Biochemist: The target is a nuclear transport factor 2 family protein from Pseudomonadota.
Target sequence: MSTEVTNAVQSYFAAIDGRHWDKVLSMMHTPFYLDYSSFGAGPGTDLSPGNVLDEWKLLLPGFDATHHQLSPLIIEENGNTATVRAYVTASHQISAAEGGDLWTVYGSYVLGLRKTDGKWRLSSNVFCFKFMTGNMELPAIAQSRAGSQTSTL
Starting binder sequence: SSLVLKILLFALYASFKQAQRRFQEMIENGDADSEELEEAAKEMRSLSRRMKRLIKRIEEAQKQ

Structure prediction before any mutation:
């Protein structure tokens, strides 16, 4: 029950930080609701898992490391659905970047999960931004690095 | 689509706000000479131009 939901959430973020995109895809429900409006990204919307990952692939691989540290999870499980709340500290690192090698975002997640065919999959991610610190140039550097092969910057 | 560009804009805006606060402090404290004030103003103008370019890119991406 809660162990399976915990493993699904923890494995999802570990797979993202490891760039194991096929594994991430296997842990996502279709459709997937993504809401980063608190981070300036406009209203939340349903997307295919592939479209969600296409966005992350434009940014996250440009960092030398990413690290999504979650608080203990607050889990509400109801049959084949679950809601998970957690604080997140998301650290992003580029070794020897001018201006500092870290950019860290602090906030919380409200995550939805659905159990289908005996497997828990993430069905939504609402990000609640609080503050950030470090080198504010890092996301631009990472975007440029991730897009250097096919980018039209 | 435009999620990454909006994240970049959010971080760039944080940098602009920091530069703006530094400029205000220089004026309030009276410690900075005209060369230091001009340099701080150049930084703010550079950040403002970068934000305008990102906003244009976001608008173009949303027309797709």
């Amino acid at each position: 029950m809660s162990t399976e939901v915990t493993n699904a959430v923890q494995s999802y973020f570990a797979a993202i930080d490891g760039r194991h995109w096929d594994k991430v895809l296997s842990m996502m429900h279709t459709p997937f609701y993504l809401d980063y409006s608190s981070f300036g990204a406009g209203p939340g919307t349903d997307l295919s898992p592939g479209n969600v990952l296409d966005e992350w692939k434009l940014l996250l691989p440009g960092f030398d490391a990413t690290h999504h540290q979650l608080s203990p999870l607050i889990i509400e499980e109801n049959g084949n659905t679950a809601t998970v709340r957690a604080y997140v500290t998301a650290s992003h690192q580029i070794s020897a970047a001018e201006g500092g090698d870290l950019w860290t975002v602090y906030g919380s997640y409200v995550l939805g999960l659905r159990k289908t065919d005996g497997k828990w999959r993430l069905s939504s991610n609402v990000f609640c931004f609080k503050f950030m610190t470090g080198n504010m140039e890092l996301p631009a550097i990472a975007q440029s690095r991730a897009g250097s092969q096919t980018s039209t910057l | 689509s435009s999620l990454v560009l909006k994240i970049l804009l959010f971080a760039l805006y944080a940098s602009f706000k920091q530069a703006q606060r530094r400029f205000q402090e220089m004026i309030e404290n009276g410690d900075a000479d005209s060369e230091e004030l001009e340099e701080a103003a150049k930084e703010m103008r550079s950040l403002s131009r970068r934000m305008k370019r990102l906003i244009k890119r976001i608008e173009e991406a949303q027309k797709q």
Everything said here about structure or binding is a model's prediction, and no experiment has checked any of it. The first step is p.Ala11Asp. Binder Ala11 sits on helix 1 and lightly touches the target's Met132, Met136 and Pro139. What happens to predicted binding when the binder carries this change?

Structural biologist: Binding probably deteriorates, and by a large margin, so the baseline stays as it is. The model no longer places the binder's Asp11 with any confidence. A likely reason is charge: an acidic side chain is poorly suited to a nonpolar patch of methionine and proline.

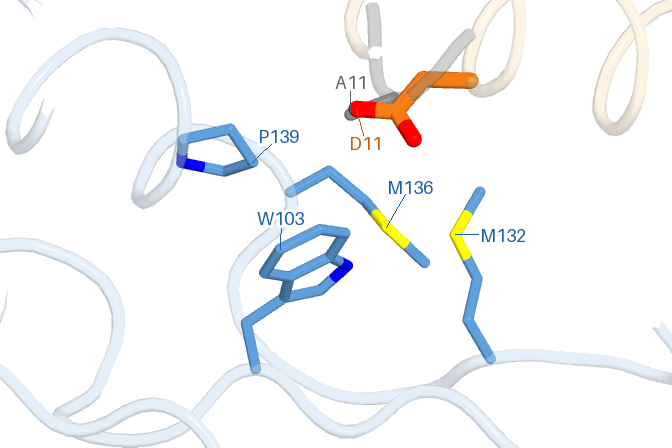
Close-up of p.Ala11Asp, with the old side chain gray, the new one orange, and the target's Trp103, Met132, Met136 and Pro139 blue. Only one of the repeated predictions is pictured each time, with dashes for its possible hydrogen bonds; the description keeps to bonds found in a majority of the models.

Biochemist: The next step pairs p.Val4Leu with p.Ser15Ala, both on helix 1. Val4 packs against the target's Leu59 and Gln143, while Ser15 makes slight contact with Met136. Classify the predicted effect on binding as increased, decreased or unchanged.

Structural biologist: Decreased, by a wide margin in the predictions, and the baseline is kept. Neither new side chain gets a reliable position against the target. Both changes are modest in size, and without contacts to compare, the model gives no clear reason. Nor can the pair be split to say which change matters.

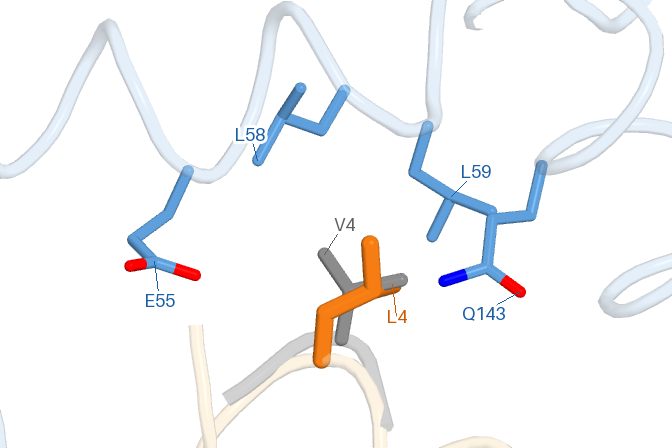
Close-up of p.Val4Leu, with the target's Glu55, Leu58, Leu59 and Gln143.

Biochemist: Now p.Ser2His comes with p.Lys6Met. Ser2, in the loop before helix 1, brushes the target's Glu55. Lys6, on the helix, lies against Gly40 and Ala41. What do the changes do to the binder's predicted affinity?

Structural biologist: They are expected to lower it, plainly though not drastically, so the baseline is unchanged. His2 still brushes Glu55, Met6 still lies against Gly40 and Ala41, and binder Ile7 even picks up the target's Trp103. The contacts therefore don't account for the loss.

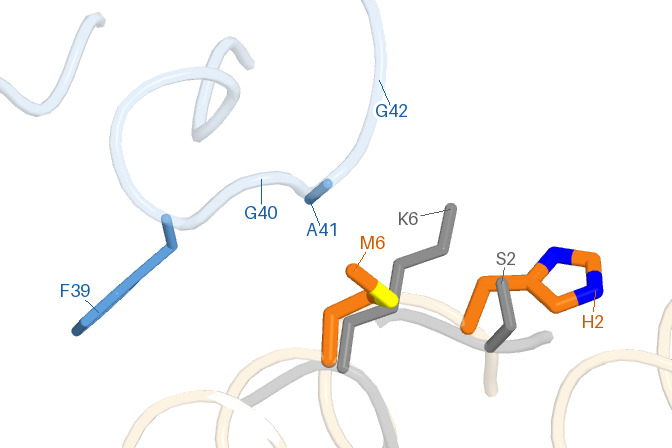
Close-up of p.Ser2His and p.Lys6Met, with the target's Phe39, Gly40, Ala41 and Gly42.

Biochemist: This step joins p.Phe10Leu and p.Ala11Leu, neighbors on helix 1. Phe10 packs against the target's Phe39, Phe129 and Met132; Ala11 has its light contact with Met132, Met136 and Pro139. Would ordering this pair be expected to give a better binder than the baseline?

Structural biologist: No, a much worse binder is predicted, and the baseline stands. Leu10 keeps Phe39 but loses Phe129 and Met132. Leu11 packs against Phe39, Trp103, Met132 and Pro139. Nearby, Ile7 lets go of Trp56 and Leu8 of Ala140. Losing the large aromatic ring at position 10 may be part of the cause, but the larger side chain at 11 could also contribute.

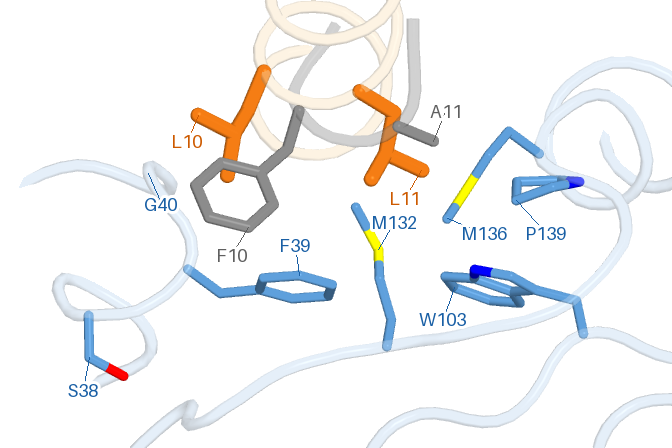
Close-up of p.Phe10Leu and p.Ala11Leu, with the target's Ser38, Phe39, Gly40, Trp103, Met132, Met136 and Pro139.

Biochemist: Next, p.Ile7Leu together with p.Leu8Asn. On helix 1, Ile7 packs against the target's Phe39 and Trp56, and Leu8 against Pro139, Ala140 and Gln143. How is the predicted favorability of binding affected?

Structural biologist: It goes down sharply in the predictions, and the baseline is retained. Neither residue has a dependable placement in the new model. Asn8 puts a polar side chain where a nonpolar one met proline and alanine, which may well hurt, though p.Ile7Leu can't be cleared of blame.

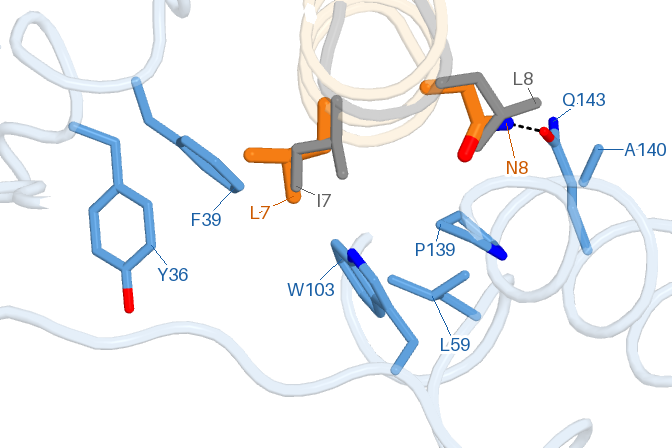
Close-up of p.Ile7Leu and p.Leu8Asn, with the target's Tyr36, Phe39, Leu59, Trp103, Pro139, Ala140 and Gln143.

Biochemist: Consider p.Lys6Glu with p.Arg50Ala. Lys6 touches the target's Gly40 and Ala41. Arg50, on helix 2, forms a salt bridge with the target's Glu137. What happens to predicted binding with both in place?

Structural biologist: Binding probably deteriorates, again by a large margin, and the baseline holds. Glu6 still meets Ala41, and its side chain gains a hydrogen bond to the backbone of the target's Gly42. Ala50, however, has no lasting contact with the target. The lost salt bridge is a reasonable suspect, since alanine has no charge to offer Glu137, but the pair doesn't isolate it.

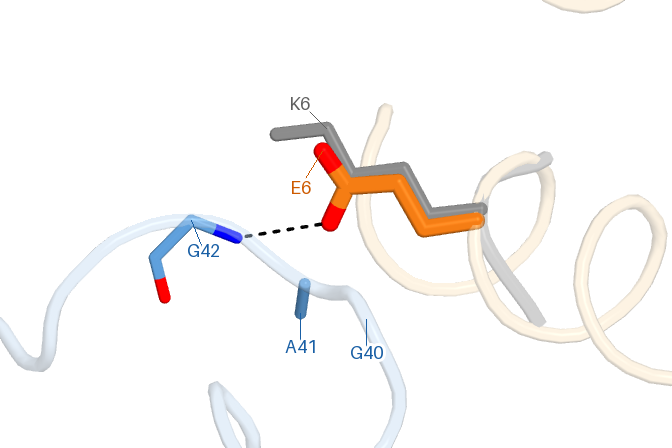
Close-up of p.Lys6Glu, with the target's Gly40, Ala41 and Gly42.

Biochemist: A single change now: p.Leu3Ile, near the start of helix 1, where Leu3 packs against the target's Glu55 and Trp56. Is its predicted effect on binding increased, decreased or unchanged?

Structural biologist: Unchanged, as far as the model can tell. The change isn't carried forward, so the baseline keeps Leu3. Ile3 meets the same Glu55 and Trp56, although neighboring Val4 loses Gln143. Leucine and isoleucine are alike in size and both nonpolar, which probably explains the near tie.

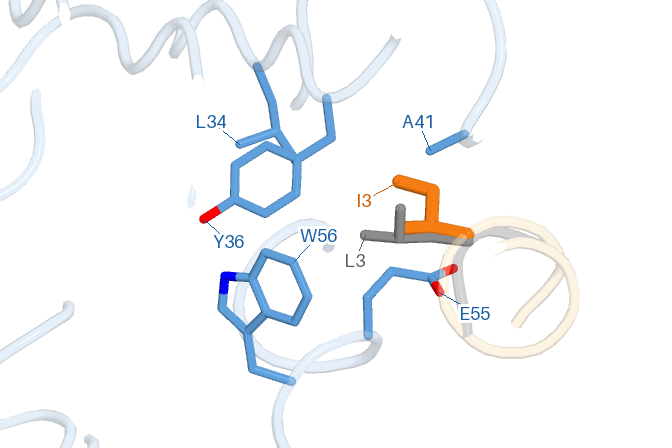
Close-up of p.Leu3Ile, with the target's Leu34, Tyr36, Ala41, Glu55 and Trp56.

Biochemist: Then p.Lys6Ser with p.Leu8Tyr. Lys6 lies on the target's Gly40 and Ala41, and Leu8 on Pro139, Ala140 and Gln143. What do they do to predicted affinity?

Structural biologist: They are expected to lower it greatly, so the baseline remains. The model has no trustworthy position for either new residue. Tyr8 is bulkier than leucine and carries a polar hydroxyl, so it may not suit the space beside Pro139 and Ala140. Ser6 could share the blame.

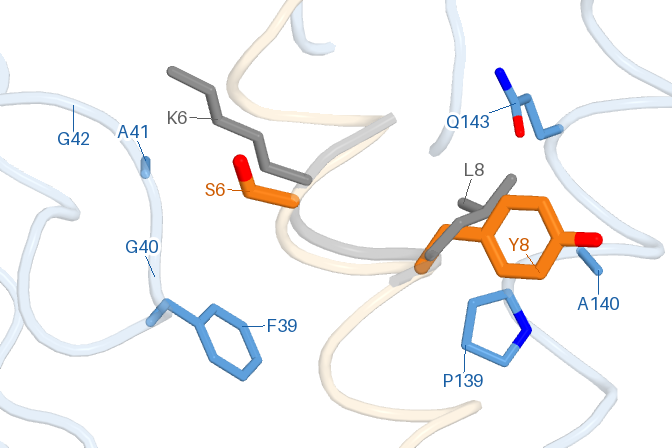
Close-up of p.Lys6Ser and p.Leu8Tyr, with the target's Phe39, Gly40, Ala41, Gly42, Pro139, Ala140 and Gln143.

Biochemist: Position 8 again, as p.Leu8Ile, with p.Leu47Phe on helix 2. Leu8 packs against the target's Pro139, Ala140 and Gln143; Leu47 has no steady contact with the target. Would this pair be expected to give a better binder than the baseline?

Structural biologist: Yes, a better binder is predicted, and both changes enter the new baseline. Ile8 keeps all three of Leu8's contacts, and Phe47 lightly meets Glu137. Binder Phe10 also gains Gly40, and Ala11 now packs more firmly against Met136. Those added contacts may help, but the model doesn't show which change is responsible.

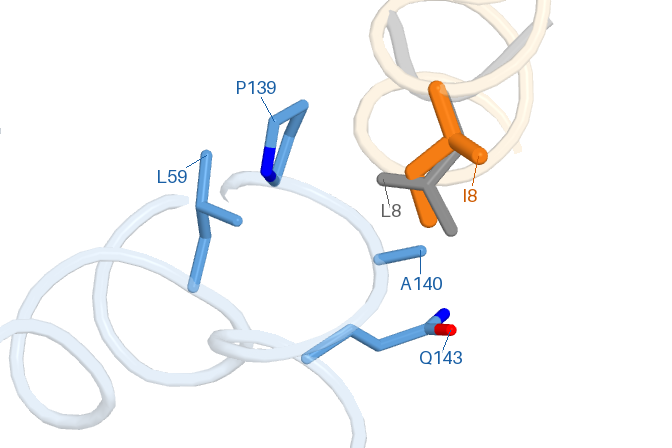
Close-up of p.Leu8Ile, with the target's Leu59, Pro139, Ala140 and Gln143.

Biochemist: On that new baseline, take p.Lys6Val with p.Phe10Asp. Lys6 now packs against the target's Ala41, and Phe10 against Phe39, Gly40, Phe129 and Met132. How is the predicted favorability of binding affected?

Structural biologist: It goes down by a large amount in the predictions, and the baseline doesn't move. Neither Val6 nor Asp10 is placed with confidence. The likelier problem is Asp10, a small charged side chain replacing an aromatic ring in nonpolar surroundings, though Val6 was never tried without it.

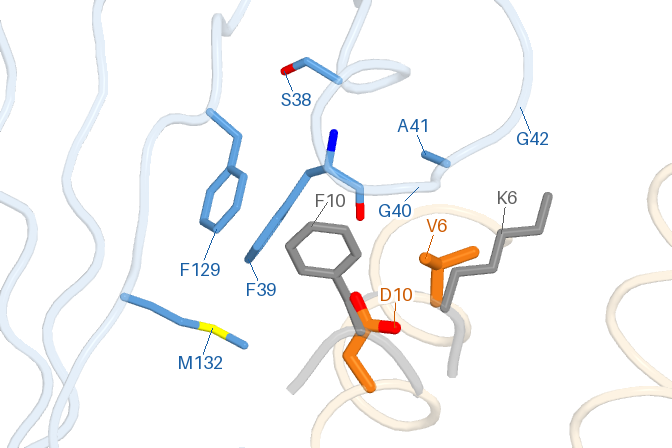
Close-up of p.Lys6Val and p.Phe10Asp, with the target's Ser38, Phe39, Gly40, Ala41, Gly42, Phe129 and Met132.

Biochemist: This step combines p.Ile8Ala and p.Ala11Ser. Ile8 packs against the target's Pro139, Ala140 and Gln143, and Ala11 against Met136. What happens to predicted binding?

Structural biologist: Binding probably deteriorates, and badly, so the baseline is kept. Ala8 holds Pro139 and Ala140 but gives up Gln143. Ser11 touches Met132, Met136 and Pro139, and its side chain hydrogen-bonds to the backbone of Met136. Even so, the extra contacts don't rescue the design. The smaller side chain at 8 probably covers too little nonpolar surface, but Ser11 may also cost something.

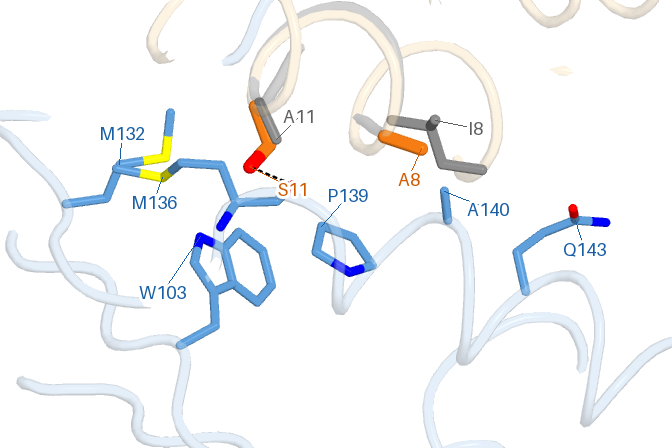
Close-up of p.Ile8Ala and p.Ala11Ser, with the target's Trp103, Met132, Met136, Pro139, Ala140 and Gln143.

Biochemist: Now p.Ile8Met alone, replacing the residue that packs against the target's Pro139, Ala140 and Gln143. Is predicted binding increased, decreased or unchanged?

Structural biologist: Decreased, by a clear but not extreme amount in the model, and Ile8 stays in the baseline. Met8 reaches the same three target residues. Methionine is nonpolar too, so neither the contacts nor polarity explains the drop.

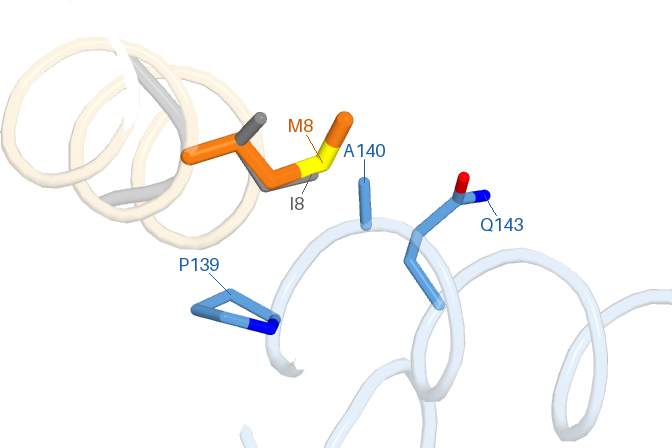
Close-up of p.Ile8Met, with the target's Pro139, Ala140 and Gln143.

Biochemist: And p.Ile8Phe, at the same position with the same three target neighbors? What does it do to the binder's predicted affinity?

Structural biologist: It is expected to lower it heavily, leaving the baseline alone. The model can't settle on a position for Phe8. Size is the probable reason: an aromatic ring may be too large for this part of the interface.

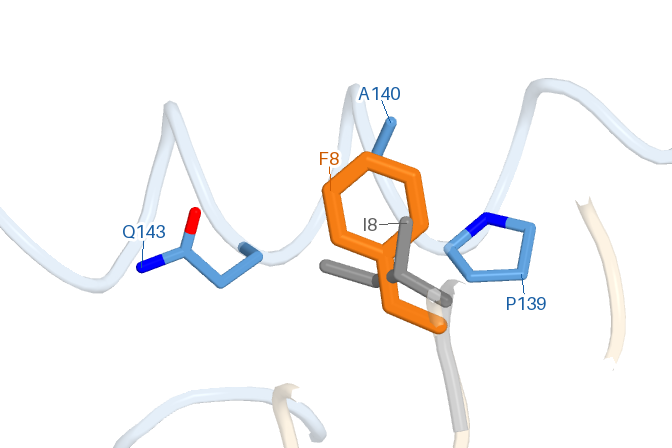
Close-up of p.Ile8Phe, with the target's Pro139, Ala140 and Gln143.

Biochemist: Next come p.Leu5Arg and p.Ile7Leu. Leu5 only grazes the target's Gln143, while Ile7 packs against Phe39 and Trp56. Would the pair be expected to make a better binder than the baseline?

Structural biologist: No, a far worse one is predicted, and the baseline persists. Arg5 still grazes Gln143 and Leu7 still packs against Phe39 and Trp56. The losses are elsewhere: Phe10 drops Gly40, and Ala11 drops Met136. Arg5 introduces a charge in place of a nonpolar side chain, which may disturb the fit, but the two changes can't be told apart.

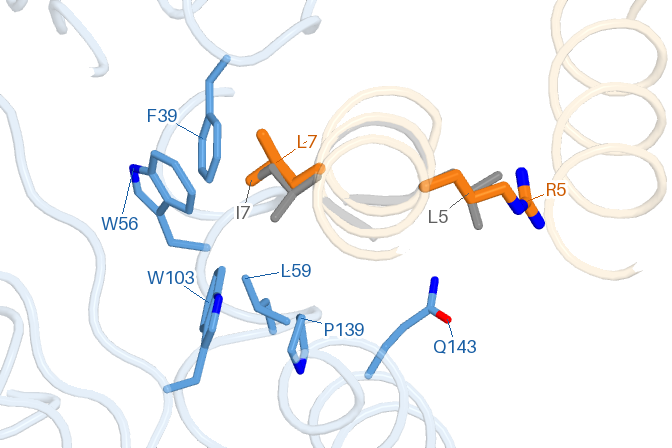
Close-up of p.Leu5Arg and p.Ile7Leu, with the target's Phe39, Trp56, Leu59, Trp103, Pro139 and Gln143.

Biochemist: Take p.Leu5Ala by itself, with Leu5 still just grazing the target's Gln143. How is the predicted favorability of binding affected?

Structural biologist: It goes down, plainly, according to the model, so Leu5 remains in the baseline. Ala5 has the same slight contact with Gln143, so the contacts at this position don't explain the result.

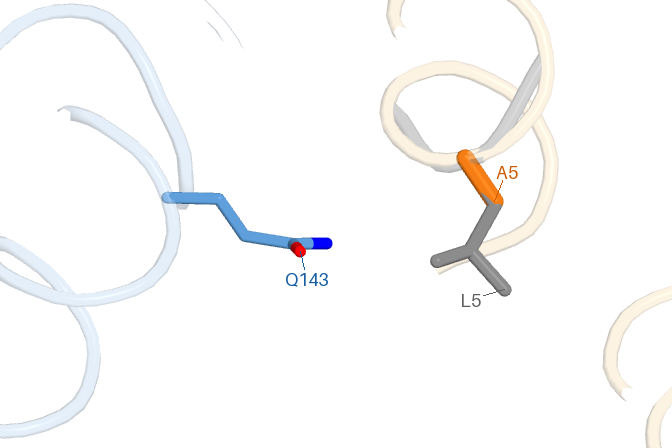
Close-up of p.Leu5Ala, with the target's Gln143.

Biochemist: Then p.Leu3Gln with p.Leu12Phe, both on helix 1. Leu3 packs against the target's Glu55 and Trp56, and Leu12 lightly touches Glu137. What happens to predicted binding?

Structural biologist: Binding probably deteriorates by a large margin, and the baseline is untouched. Neither new residue is confidently placed. Gln3 swaps a nonpolar side chain for a polar one beside Trp56, a plausible cause, although Phe12 can't be excluded.

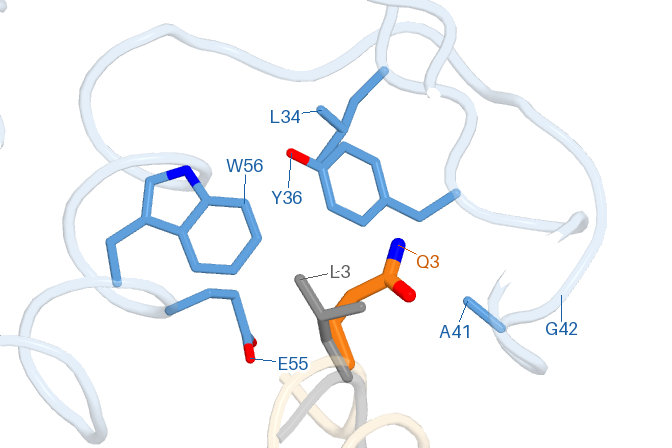
Close-up of p.Leu3Gln, with the target's Leu34, Tyr36, Ala41, Gly42, Glu55 and Trp56.

Biochemist: Back to position 11 with p.Ala11Val alone. In the baseline, Ala11 packs against the target's Met136. Classify the predicted effect on binding.

Structural biologist: Increased, by a clear step in the predictions, and Val11 joins the baseline. It packs against Trp103, Met132, Met136 and Pro139. The backbones of binder Leu3 and Val4 also gain hydrogen bonds to the target's Glu55, while Val4 trades its packing on Gln143 for Glu55. The likely reason is that valine is larger than alanine yet still nonpolar, so it covers more of the patch.

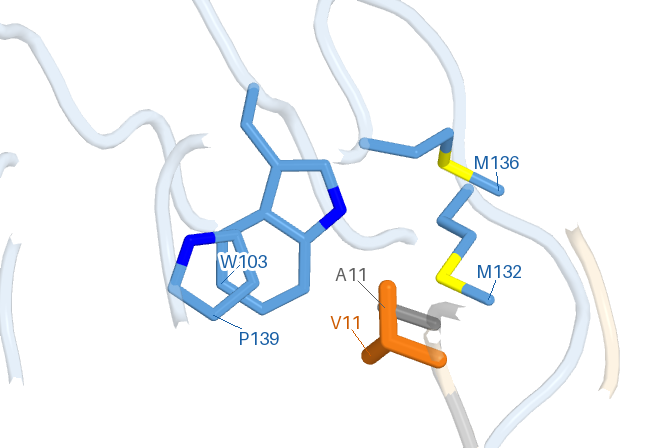
Close-up of p.Ala11Val, with the target's Trp103, Met132, Met136 and Pro139.

Biochemist: Against that baseline, p.Phe10Ile. Phe10 packs against the target's Phe39, Gly40, Phe129 and Met132. What does the change do to predicted affinity?

Structural biologist: It is expected to lower it, by a plain amount, so Phe10 stays. Ile10 keeps Phe39 and Gly40 and adds Ala41, but loses Phe129 and Met132. Val4 also loses its backbone hydrogen bond and packing to Glu55. The smaller, non-aromatic side chain probably can't cover the same surface.

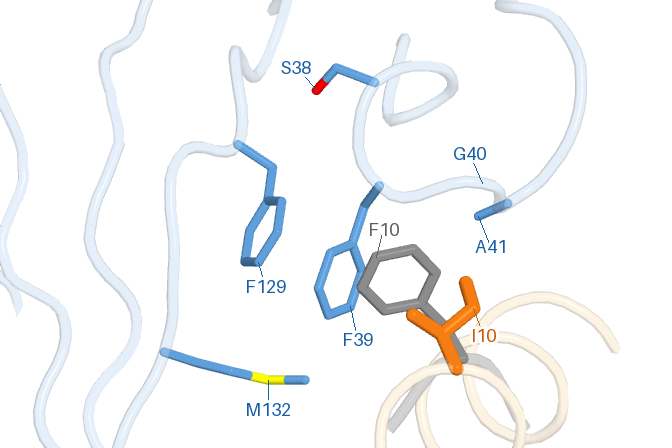
Close-up of p.Phe10Ile, with the target's Ser38, Phe39, Gly40, Ala41, Phe129 and Met132.

Biochemist: Which design comes out on top, and how does it compare with the start?

Structural biologist: It is the baseline carrying p.Leu8Ile, p.Leu47Phe and p.Ala11Val, and it is predicted to bind far better than the starting design.
Best design sequence: SSLVLKIILFVLYASFKQAQRRFQEMIENGDADSEELEEAAKEMRSFSRRMKRLIKRIEEAQKQ

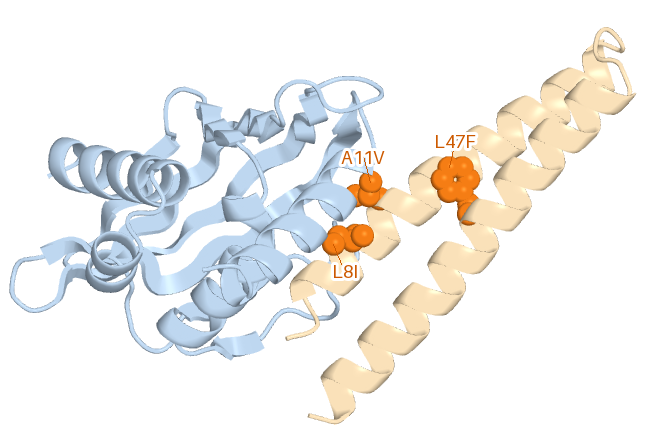
The whole final complex, with the target pale blue, the binder pale orange, and the side chains that differ from the start shown as orange spheres.

Biochemist: So what does this target want from a binder?

Structural biologist: The predictions favor a nonpolar face on helix 1, matched in size at each position. Position 10 favors phenylalanine against the target's Phe39, Gly40, Phe129 and Met132; isoleucine alone is predicted to be worse, and leucine and aspartate fail in pairs. Position 11 favors valine beside Trp103, Met132, Met136 and Pro139. Alanine there is predicted to be weaker and aspartate much worse, while serine and leucine fail only in company.

Position 8 favors isoleucine against Pro139, Ala140 and Gln143. Methionine and phenylalanine each lose on their own, but isoleucine's edge over leucine came together with Phe47, so that credit is shared.

Biochemist: And the rest of the interface?

Structural biologist: Position 3 accepts leucine or isoleucine near Glu55 and Trp56, while glutamine is doubtful, having been tried only with Phe12. Leucine at 5 is favored over alanine, even though its contact is small. Ile7 packs against Phe39 and Trp56, and leucine there appears only in failed pairs. The same caution covers Lys6, whose replacements were all paired, and Arg50, whose salt bridge with Glu137 looks worth keeping. On helix 1, then, the predictions advise against charge at position 11, and probably at 10, and against an oversized ring at 8.